# Antibody Fv variants against a HicA family toxin

The target is a type II toxin-antitoxin system HicA family toxin from Actinomycetes.

Target sequence: MVKPMRYKDLTKLLRDAGFTSRQGKGDHEVWSLGRYHVSITQTRDISPGLVRKALKMIDESQTKTPQAEAPQADDQTPEQEGNE

Starting Fv, numbered sequentially along each chain: VH: QVQLVQSGAEVKKPGSSVKVSCKASGYDEEFYATSWVRQAPGQGLEYLGIIIENYEITNYNEKFKGRVTITADKSTSTAYMELSSLRSEDTAVYYCARRNLSIDSDDDGFNVWGQGTMVTVSS VL: DVVMTQSPLSLPVTLGQPASISCRSSQSLLQSLGSSRLYWFQQRPGQSPRRLIYKASNRDSGVPDRFSGSGSGTDFTLKISRVEAEDVGVYYCMQRSFMSGTFGQGTKLEIK

Co-folded model of the target and the binder:
């Protein structure tokens, strides 16, 4: 299990990987690169579960074609399962 | 300037384990990671895995999954690579290399390498 | 998995003549920001690898300007405009992913 990560560190990794952000629901923002996306909370520390999901998304965007289950609809918040 | 200094050569028997260290000096504290690469005698370079030291996040080459473990000690700026269930084909020079996770950074990785550690596996 | 294929694997060159090494990736290495995640390394006999080129075409500090990288996507080339004796060694291309990497087989450059 990964440790909590600072928001600024995780968002730097996302930005440097080519992801861009937009405001989502509540305190969430959605980071996207083509079909790849992840919602993260705008808190100082990001939960380990959400960190793991974000890093996996970055890795897949850099090394693979599609994920096992492609995203369904645009602007859906697929990380509703993400914990805060 | 970052420098990576590795532990000395080792001779091991098949079935045992080896743990190679890689100590960094002059390090960048934020987003660097340590990658491990090996080279069998007369062969090319083969990637083993990576650790992001500050968060202890690892990823391994699937070929070595279950046999390789990469760890770090932040207090000593040292990364470790342990390879278990050694076989003769694991005889190689093992390198650590500094890796920046930022794809768009000028310091984007693999520009600093350790001196290599010879691991010989023989009966 | 990304497969990196170099050619030639052995490259005898006359001093002062140009040399060219090809690297092909099984997948596009082009990133959304426009650069390619392709790197070139030199390994002199008995030494650790040394990075020459990052992001396909950017020469590292201290690397002589006779070395140049070109290409994008899947096909890449390392060129040495005039080979010198100190250029003897093995040259590797590598694709970099976020958490991994894959090397080509290597090209042994030697003076004939």
């Amino acid at each position: 299990m990964v440790k909590p990560m600072r928001y600024k560190d995780l968002t730097k990794l996302l930005r440097d990987a080519g992801f861009t952000s937009r405001q989502g629901k509540g305190d969430h923002e959605v980071w996207s690169l083509g079909r790849y996306h992840v919602s993260i909370t705008q808190t100082r520390d990001i939960s380990p579960g959400l960190v793991r999901k974000a890093l996996k998304m970055i890795d897949e965007s850099q090394t693979k074609t599609p994920q096992a289950e492609a995203p369904q609809a645009d602007d859906q918040t697929p990380e509703q399962e993400g914990n805060e | 300037q970052v420098q990576l200094v590795q532990s000395g050569a080792e001779v091991k028997k098949p079935g045992s384990s080896v743990k190679v260290s890689c100590k960094a000096s002059g390090y960048d504290e934020e987003f660097y990671a340590t990658s491990w690469v090996r080279q069998a005698p007369g062969q090319g370079l083969e990637y083993l895995g990576i650790i992001i030291e500050n968060y202890e996040i690892t990823n391994y080459n699937e070929k070595f999954k279950g046999r390789v473990t990469i760890t770090a000690d932040k207090s000593t700026s040292t990364a470790y690579m342990e390879l278990s269930s050694l076989r003769s084909e694991d005889t190689a020079v093992y390198y650590c290399a500094r890796r920046n996770l930022s794809i768009d950074s000028d310091d984007d990785g693999f520009n600093v390498w350790g001196q290599g550690t010879m691991v010989t596996v023989s009966s | 998995d990304v497969v990196m294929t170099q050619s030639p694997l052995s490259l005898p060159v006359t001093l002062g003549q140009p040399a060219s090494i090809s690297c092909r990736s099984s997948q596009s290495l082009l990133q959304s920001l426009g650069s390619s995640r392709l790197y070139w390394f030199q390994q002199r006999p008995g030494q650790s690898p040394r990075r020459l080129i990052y992001k396909a075409s950017n020469r590292d500090s201290g690397v002589p300007d006779r070395f140049s990288g070109s290409g994008s996507g899947t096909d890449f080339t390392l060129k040495i405009s005039r080979v010198e004796a100190e250029d003897v060694g093995v040259y590797y291309c590598m694709q970099r992913s976020f958490m991994s990497g894959t090397f080509g087989q290597g090209t042994k450059l030697e003076i004939k």

Every structure, gain, loss and neutral result here is computed rather than measured.

## 1. VH Y55L and VL R37N

In the starting design, the first reference, VH Y55 in CDR-H2 rests on target M5 and hydrogen-bonds to target D9. VL R37 in CDR-L1 hydrogen-bonds to the backbone of target Q62. Grafting VH Y55L and VL R37N onto the reference is predicted to loosen its grip.

The variant cannot be placed reliably on the target. Lost hydrogen bonds are a plausible cause, but neither replacement can be blamed alone.

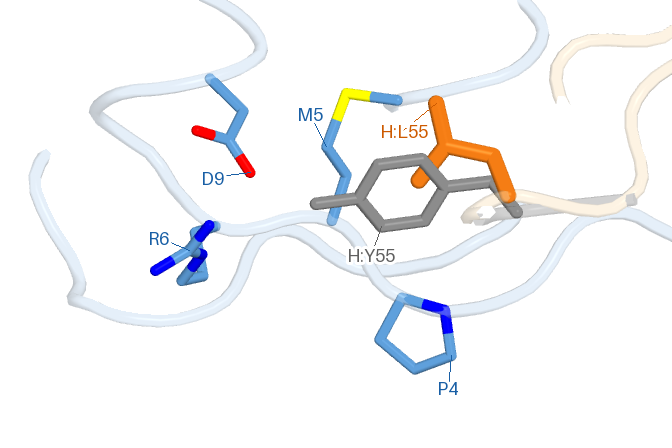
VH Y55L on the reference pose near target P4, M5, R6 and D9, with the old side chain gray, the new one orange and target residues blue. Here and below, any dashes link polar atoms that lie close in one sampled model; the text follows the consensus of the predictions, so the two can differ.

## 2. VH Y55D

This replacement puts aspartate where tyrosine meets target M5 and D9. With VH Y55D, the Fv likely ranks far below the reference as a binder.

No dependable pose emerges. Aspartate probably forfeits the ring's packing against target M5 while bringing a negative charge toward target D9.

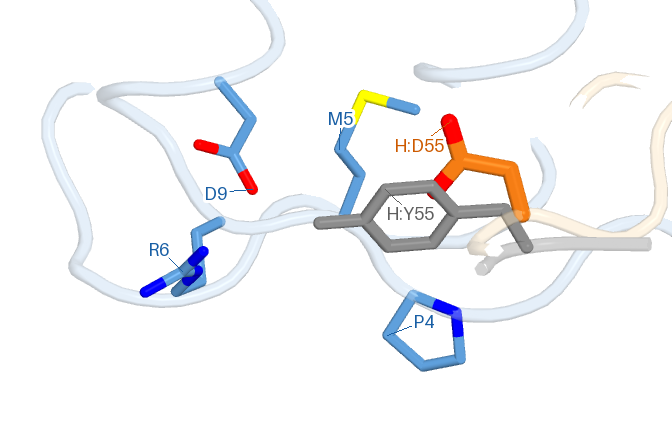
VH Y55D on the reference pose, with target P4, M5, R6 and D9.

## 3. VH Y55D and VH I103G

VH Y55D is paired with VH I103G, which removes a CDR-H3 side chain lying against target A17. Under this variant, interaction with the target is expected to be disfavoured.

The binding geometry is again uncertain, so contacts cannot explain why the penalty is milder than with VH Y55D alone.

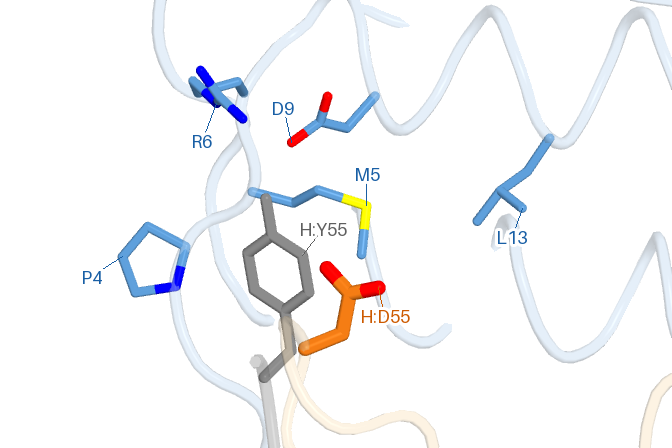
VH Y55D on the reference pose, with target P4, M5, R6, D9 and L13.

## 4. VH I103T

The isoleucine against target A17 becomes a smaller, polar threonine. Adding VH I103T improves the modelled grip on the target, and this variant becomes the reference.

The threonine only grazes target K12. Elsewhere, VH Y55 gains packing on target D9 and a hydrogen bond to the target R6 backbone, although framework VH K74 nears the like-charged target K3. The benefit may be indirect, through better seating of CDR-H2.

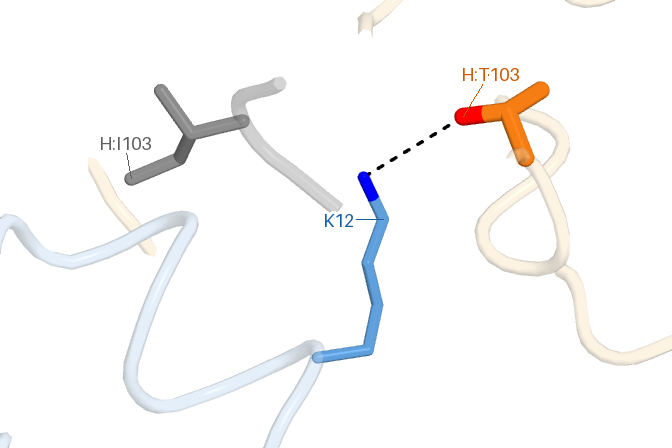
VH I103T near target K12, with the previous Fv laid onto the new pose.

## 5. VH F31Y and VL F98K

VH F31 in CDR-H1 lies against target M5, D9, K12 and L13, while VL F98 in CDR-L3 covers target L13, L55, I58 and Q62. With VH F31Y and VL F98K, predicted binding falls below that of the reference.

The pose shifts, leaving VH Y31 on target M5 alone. VL K98 touches target I58 and forms a backbone hydrogen bond with target Q62, while VH Y55 loses target D9. Added polarity may suit this largely nonpolar patch poorly, though the two effects are not separated.

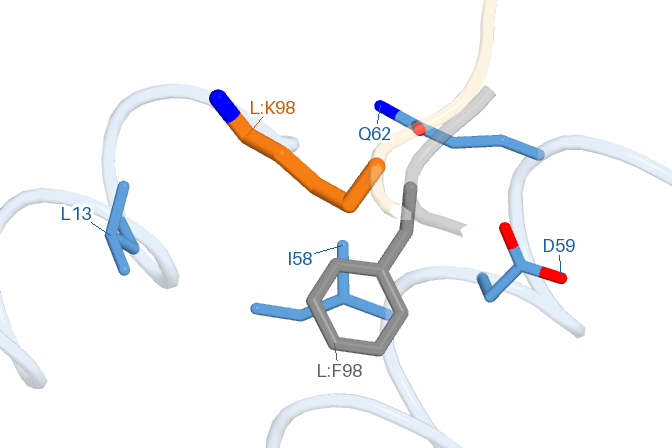
VL F98K in the variant's pose, with target L13, I58, D59 and Q62.

## 6. VH F31D and VH R99G

VH F31D removes the ring on target M5, D9, K12 and L13, and VH R99G removes a CDR-H3 salt bridge to target D16. Under this variant, predicted interaction is essentially unaffected, and the reference stays.

VH D31 just brushes target K3, and VH G99 has no lasting contact. The Fv shifts so that VH N54 and Y55 lie against target K3, with VH N54 adding a backbone-to-backbone hydrogen bond. This alternative arrangement may offset the losses.

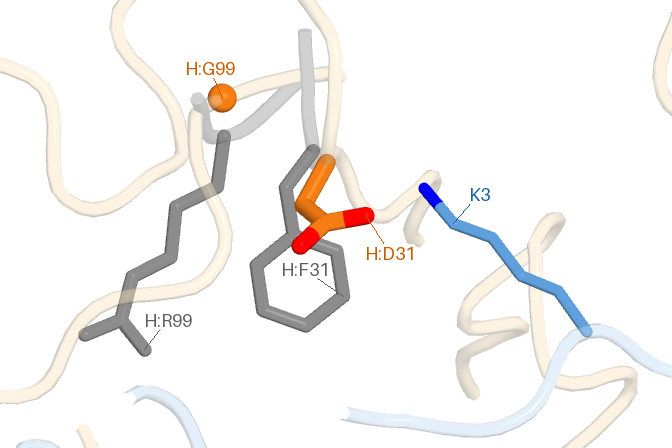
VH F31D and VH R99G in the variant's pose, with target K3.

## 7. VH L101F and VL F98S

VH L101 in CDR-H3 touches target L13, and VL F98 covers target L13, L55, I58 and Q62. Grafting VH L101F and VL F98S onto the reference is predicted to tighten its grip. Both are carried into the new reference.

VH F101 spans target L13 and D16, while VL S98 hydrogen-bonds to target D16 and contacts target A17. The broader ring and small hydroxyl plausibly complement this helix, even though VH D108 now sits near the like-charged target D16. The credit belongs to the pair.

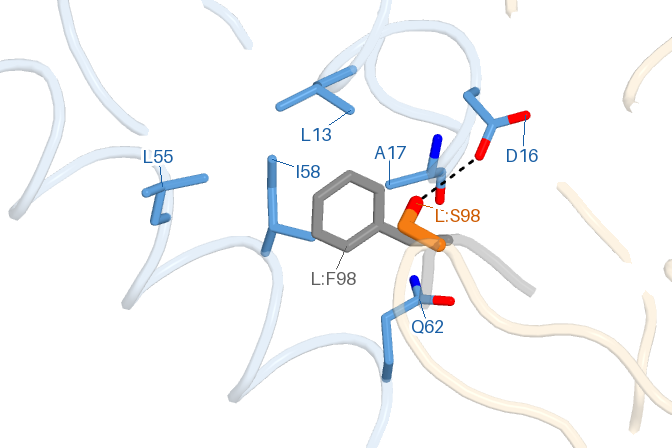
VL F98S with target L13, D16, A17, L55, I58 and Q62.

## 8. VH E56I

VH E56 in CDR-H2 makes only glancing contact with target K3 in the reference. With VH E56I, the Fv is expected to bind about as well as the reference, which is retained.

The isoleucine finds no steady partner, while VH E30 gains a salt bridge to target K8. VH position 56 appears peripheral in this pose.

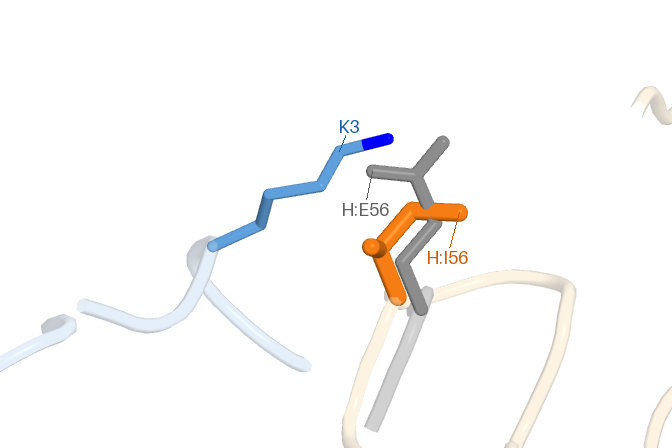
VH E56I with target K3.

## 9. VH F101E

Glutamate replaces the ring lying across target L13 and D16. Under the VH F101E variant, interaction is predicted to be strongly disfavoured.

The glutamate forms a salt bridge with target K12 but sits close to target D16, and VH F31 loses target M5. Lost packing and charge repulsion probably outweigh the new ion pair.

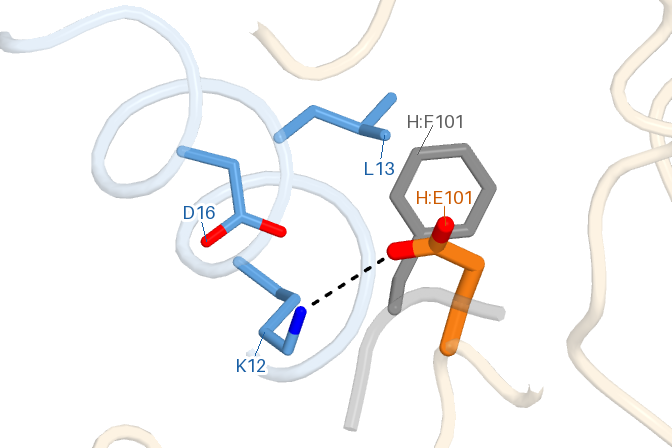
VH F101E with target K12, L13 and D16.

## 10. VH F31Y

VH F31Y, now alone, adds a hydroxyl to the ring against target M5, D9, K12 and L13. This replacement greatly loosens the computed grip.

The tyrosine holds no stable contact, VH F101 leaves target D16, and VH R99 approaches the like-charged target K12. The site may lack room or a hydrogen-bond partner for the hydroxyl.

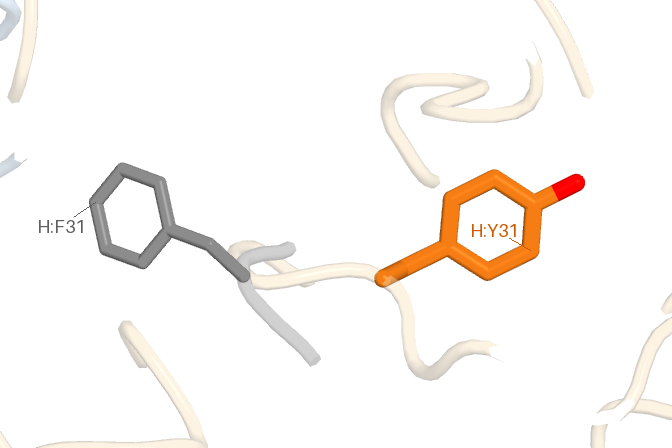
VH F31Y in the variant's pose, with no target residue near enough to draw.

## 11. VH F31D and VH F110M

VH F31D removes the same ring, while VH F110M changes a CDR-H3 residue with no persistent target contact. With both, the Fv likely ranks far below the reference as a binder.

In a shifted pose, VH D31 forms a salt bridge with target R6 but lies near the acidic target D9. VH M110 remains disengaged. Losing the ring is a plausible cause, but it is not isolated, and variant 6 tolerates the same aspartate in another background.

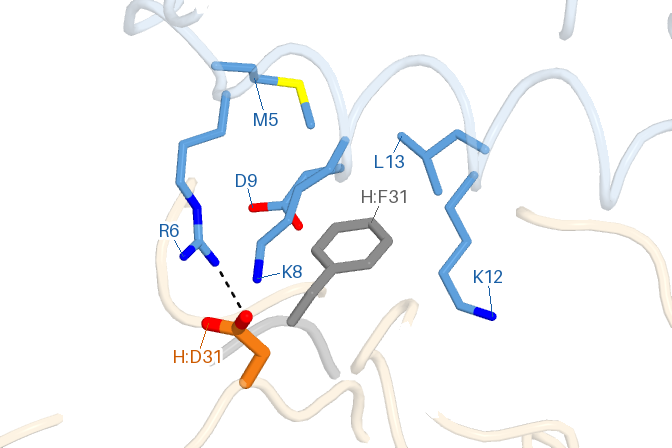
VH F31D with target M5, R6, K8, D9, K12 and L13.

## 12. VL S97G

VL S97G strips a CDR-L3 side chain that rests on target Q62. Under this variant, modelled interaction is about the same, and the reference stays.

Glycine barely reaches target Q62, and VH D108 is no longer close to target D16. Either the serine contributes little or reduced repulsion balances its loss.

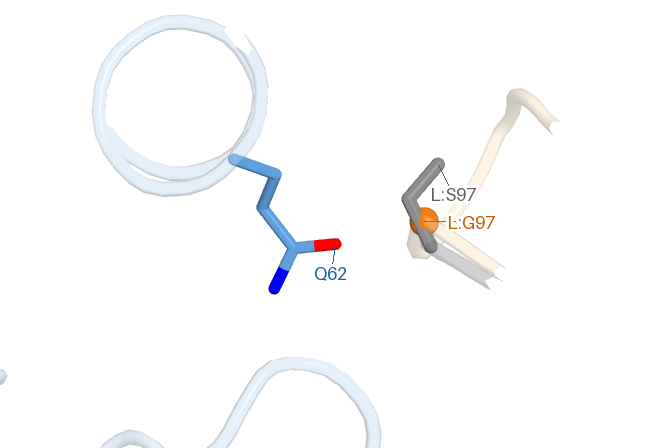
VL S97G with target Q62.

## 13. VH F101I

A branched aliphatic side chain replaces the ring on target L13 and D16. Grafting VH F101I onto the reference is expected to weaken its hold sharply.

Isoleucine only skims target K12 and L13, and VH F31 loses target M5 and K12. Hydrophobicity alone seems insufficient here, and the ring's reach and flat face probably matter.

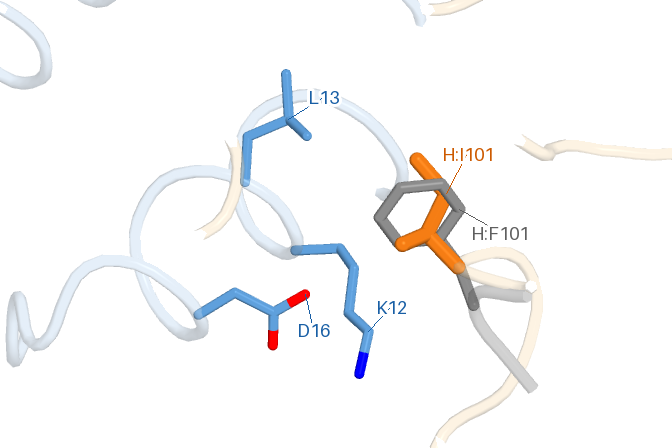
VH F101I in the variant's pose, with target K12, L13 and D16.

## 14. VH I52W

VH I52 in CDR-H2 sits against target L13. With VH I52W, predicted binding drops far below that of the reference.

Tryptophan meets target L55 instead, and the pose shifts. VH Y55 trades its hydrogen bonds to target R6 and D9 for contacts with target P48, V51 and the M5 backbone, while VH F31 loses target K12. The bulky indole likely pushes its neighbours out of register.

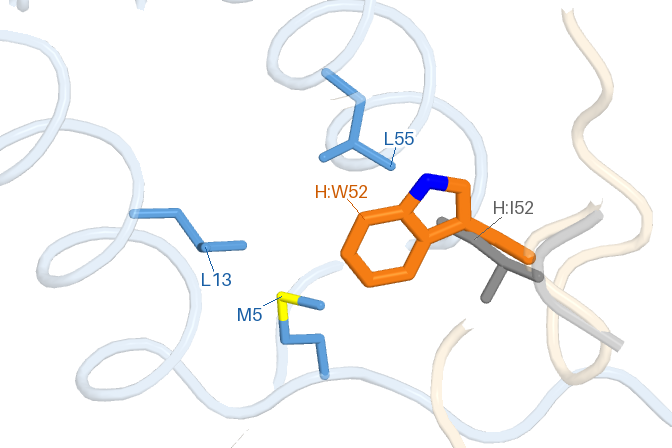
VH I52W in the variant's pose, with target M5, L13 and L55.

## 15. VL R96K

VL R96 in CDR-L3 forms a salt bridge with target D16. Under the VL R96K variant, interaction is predicted to be largely unaffected, and the reference is kept.

The pose moves and lysine only grazes target D16, but VH D108 also leaves that aspartate's vicinity. Weaker attraction and weaker repulsion may cancel.

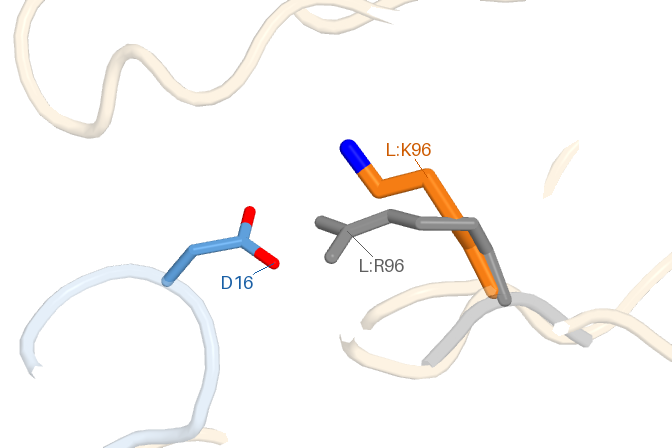
VL R96K in the variant's pose, with target D16.

## 16. VH F101G and VL Q31Y

VH F101 covers target L13 and D16, and VL Q31 in CDR-L1 hydrogen-bonds to the target D16 backbone. Introducing VH F101G and VL Q31Y greatly loosens the predicted grip.

Glycine makes no steady contact, the tyrosine settles on target L33, and VH F31 loses target M5. Variants 9 and 13 suggest that the missing ring matters, although the VL replacement may contribute.

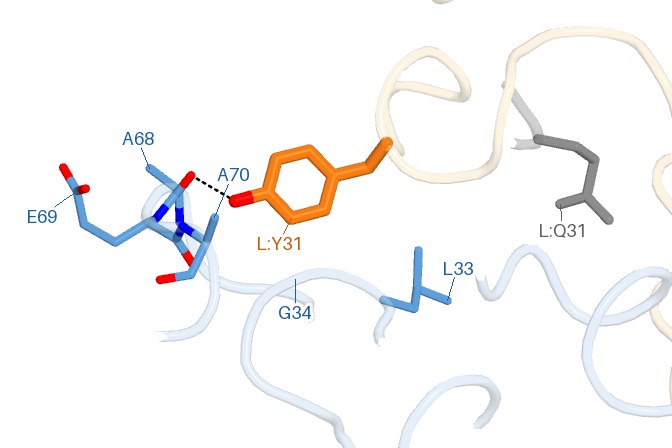
VL Q31Y in the variant's pose, with target L33, G34, A68, E69 and A70.

## Final design and what the predictions favour

The best design is variant 7, carrying VH I103T, VH L101F and VL F98S. It is predicted to bind far better than the start, with moderate confidence in its modelled interface.

Final Fv: VH: QVQLVQSGAEVKKPGSSVKVSCKASGYDEEFYATSWVRQAPGQGLEYLGIIIENYEITNYNEKFKGRVTITADKSTSTAYMELSSLRSEDTAVYYCARRNFSTDSDDDGFNVWGQGTMVTVSS VL: DVVMTQSPLSLPVTLGQPASISCRSSQSLLQSLGSSRLYWFQQRPGQSPRRLIYKASNRDSGVPDRFSGSGSGTDFTLKISRVEAEDVGVYYCMQRSSMSGTFGQGTKLEIK

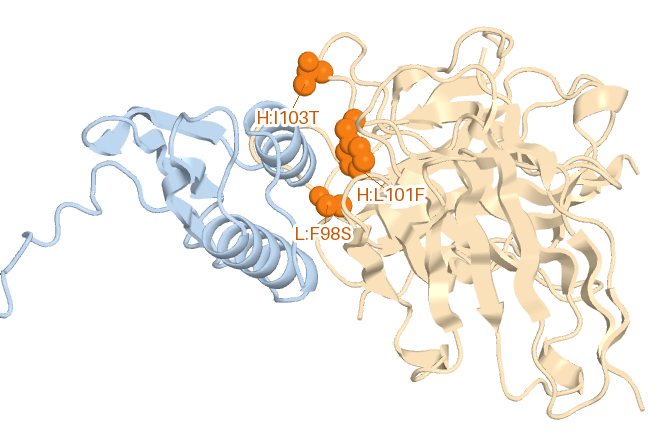
The final complex, with the target pale blue, the Fv pale orange and side chains that differ from the start as orange spheres.

The predictions favour aromatic packing along the target helix bearing D9, K12, L13 and D16, together with nearby target M5. Phenylalanine is preferred at VH 31 and VH 101, with isoleucine at VH 52 also resting on target L13. Tyrosine at VH 55 combines packing with hydrogen bonds to target D9 and the target R6 backbone.

Around target D16, the favoured design is polar: VH R99 and VL R96 supply salt bridges, and VL S98 and Q31 supply hydrogen bonds. Threonine is preferred to isoleucine at VH 103, while VH E56I, VL S97G and VL R96K make little predicted difference.

The predictions argue against acidic residues at VH 55 or VH 101, a non-aromatic residue at VH 101, tyrosine at VH 31 and tryptophan at VH 52. Aspartate at VH 31 is risky, tolerated only alongside VH R99G in an earlier background.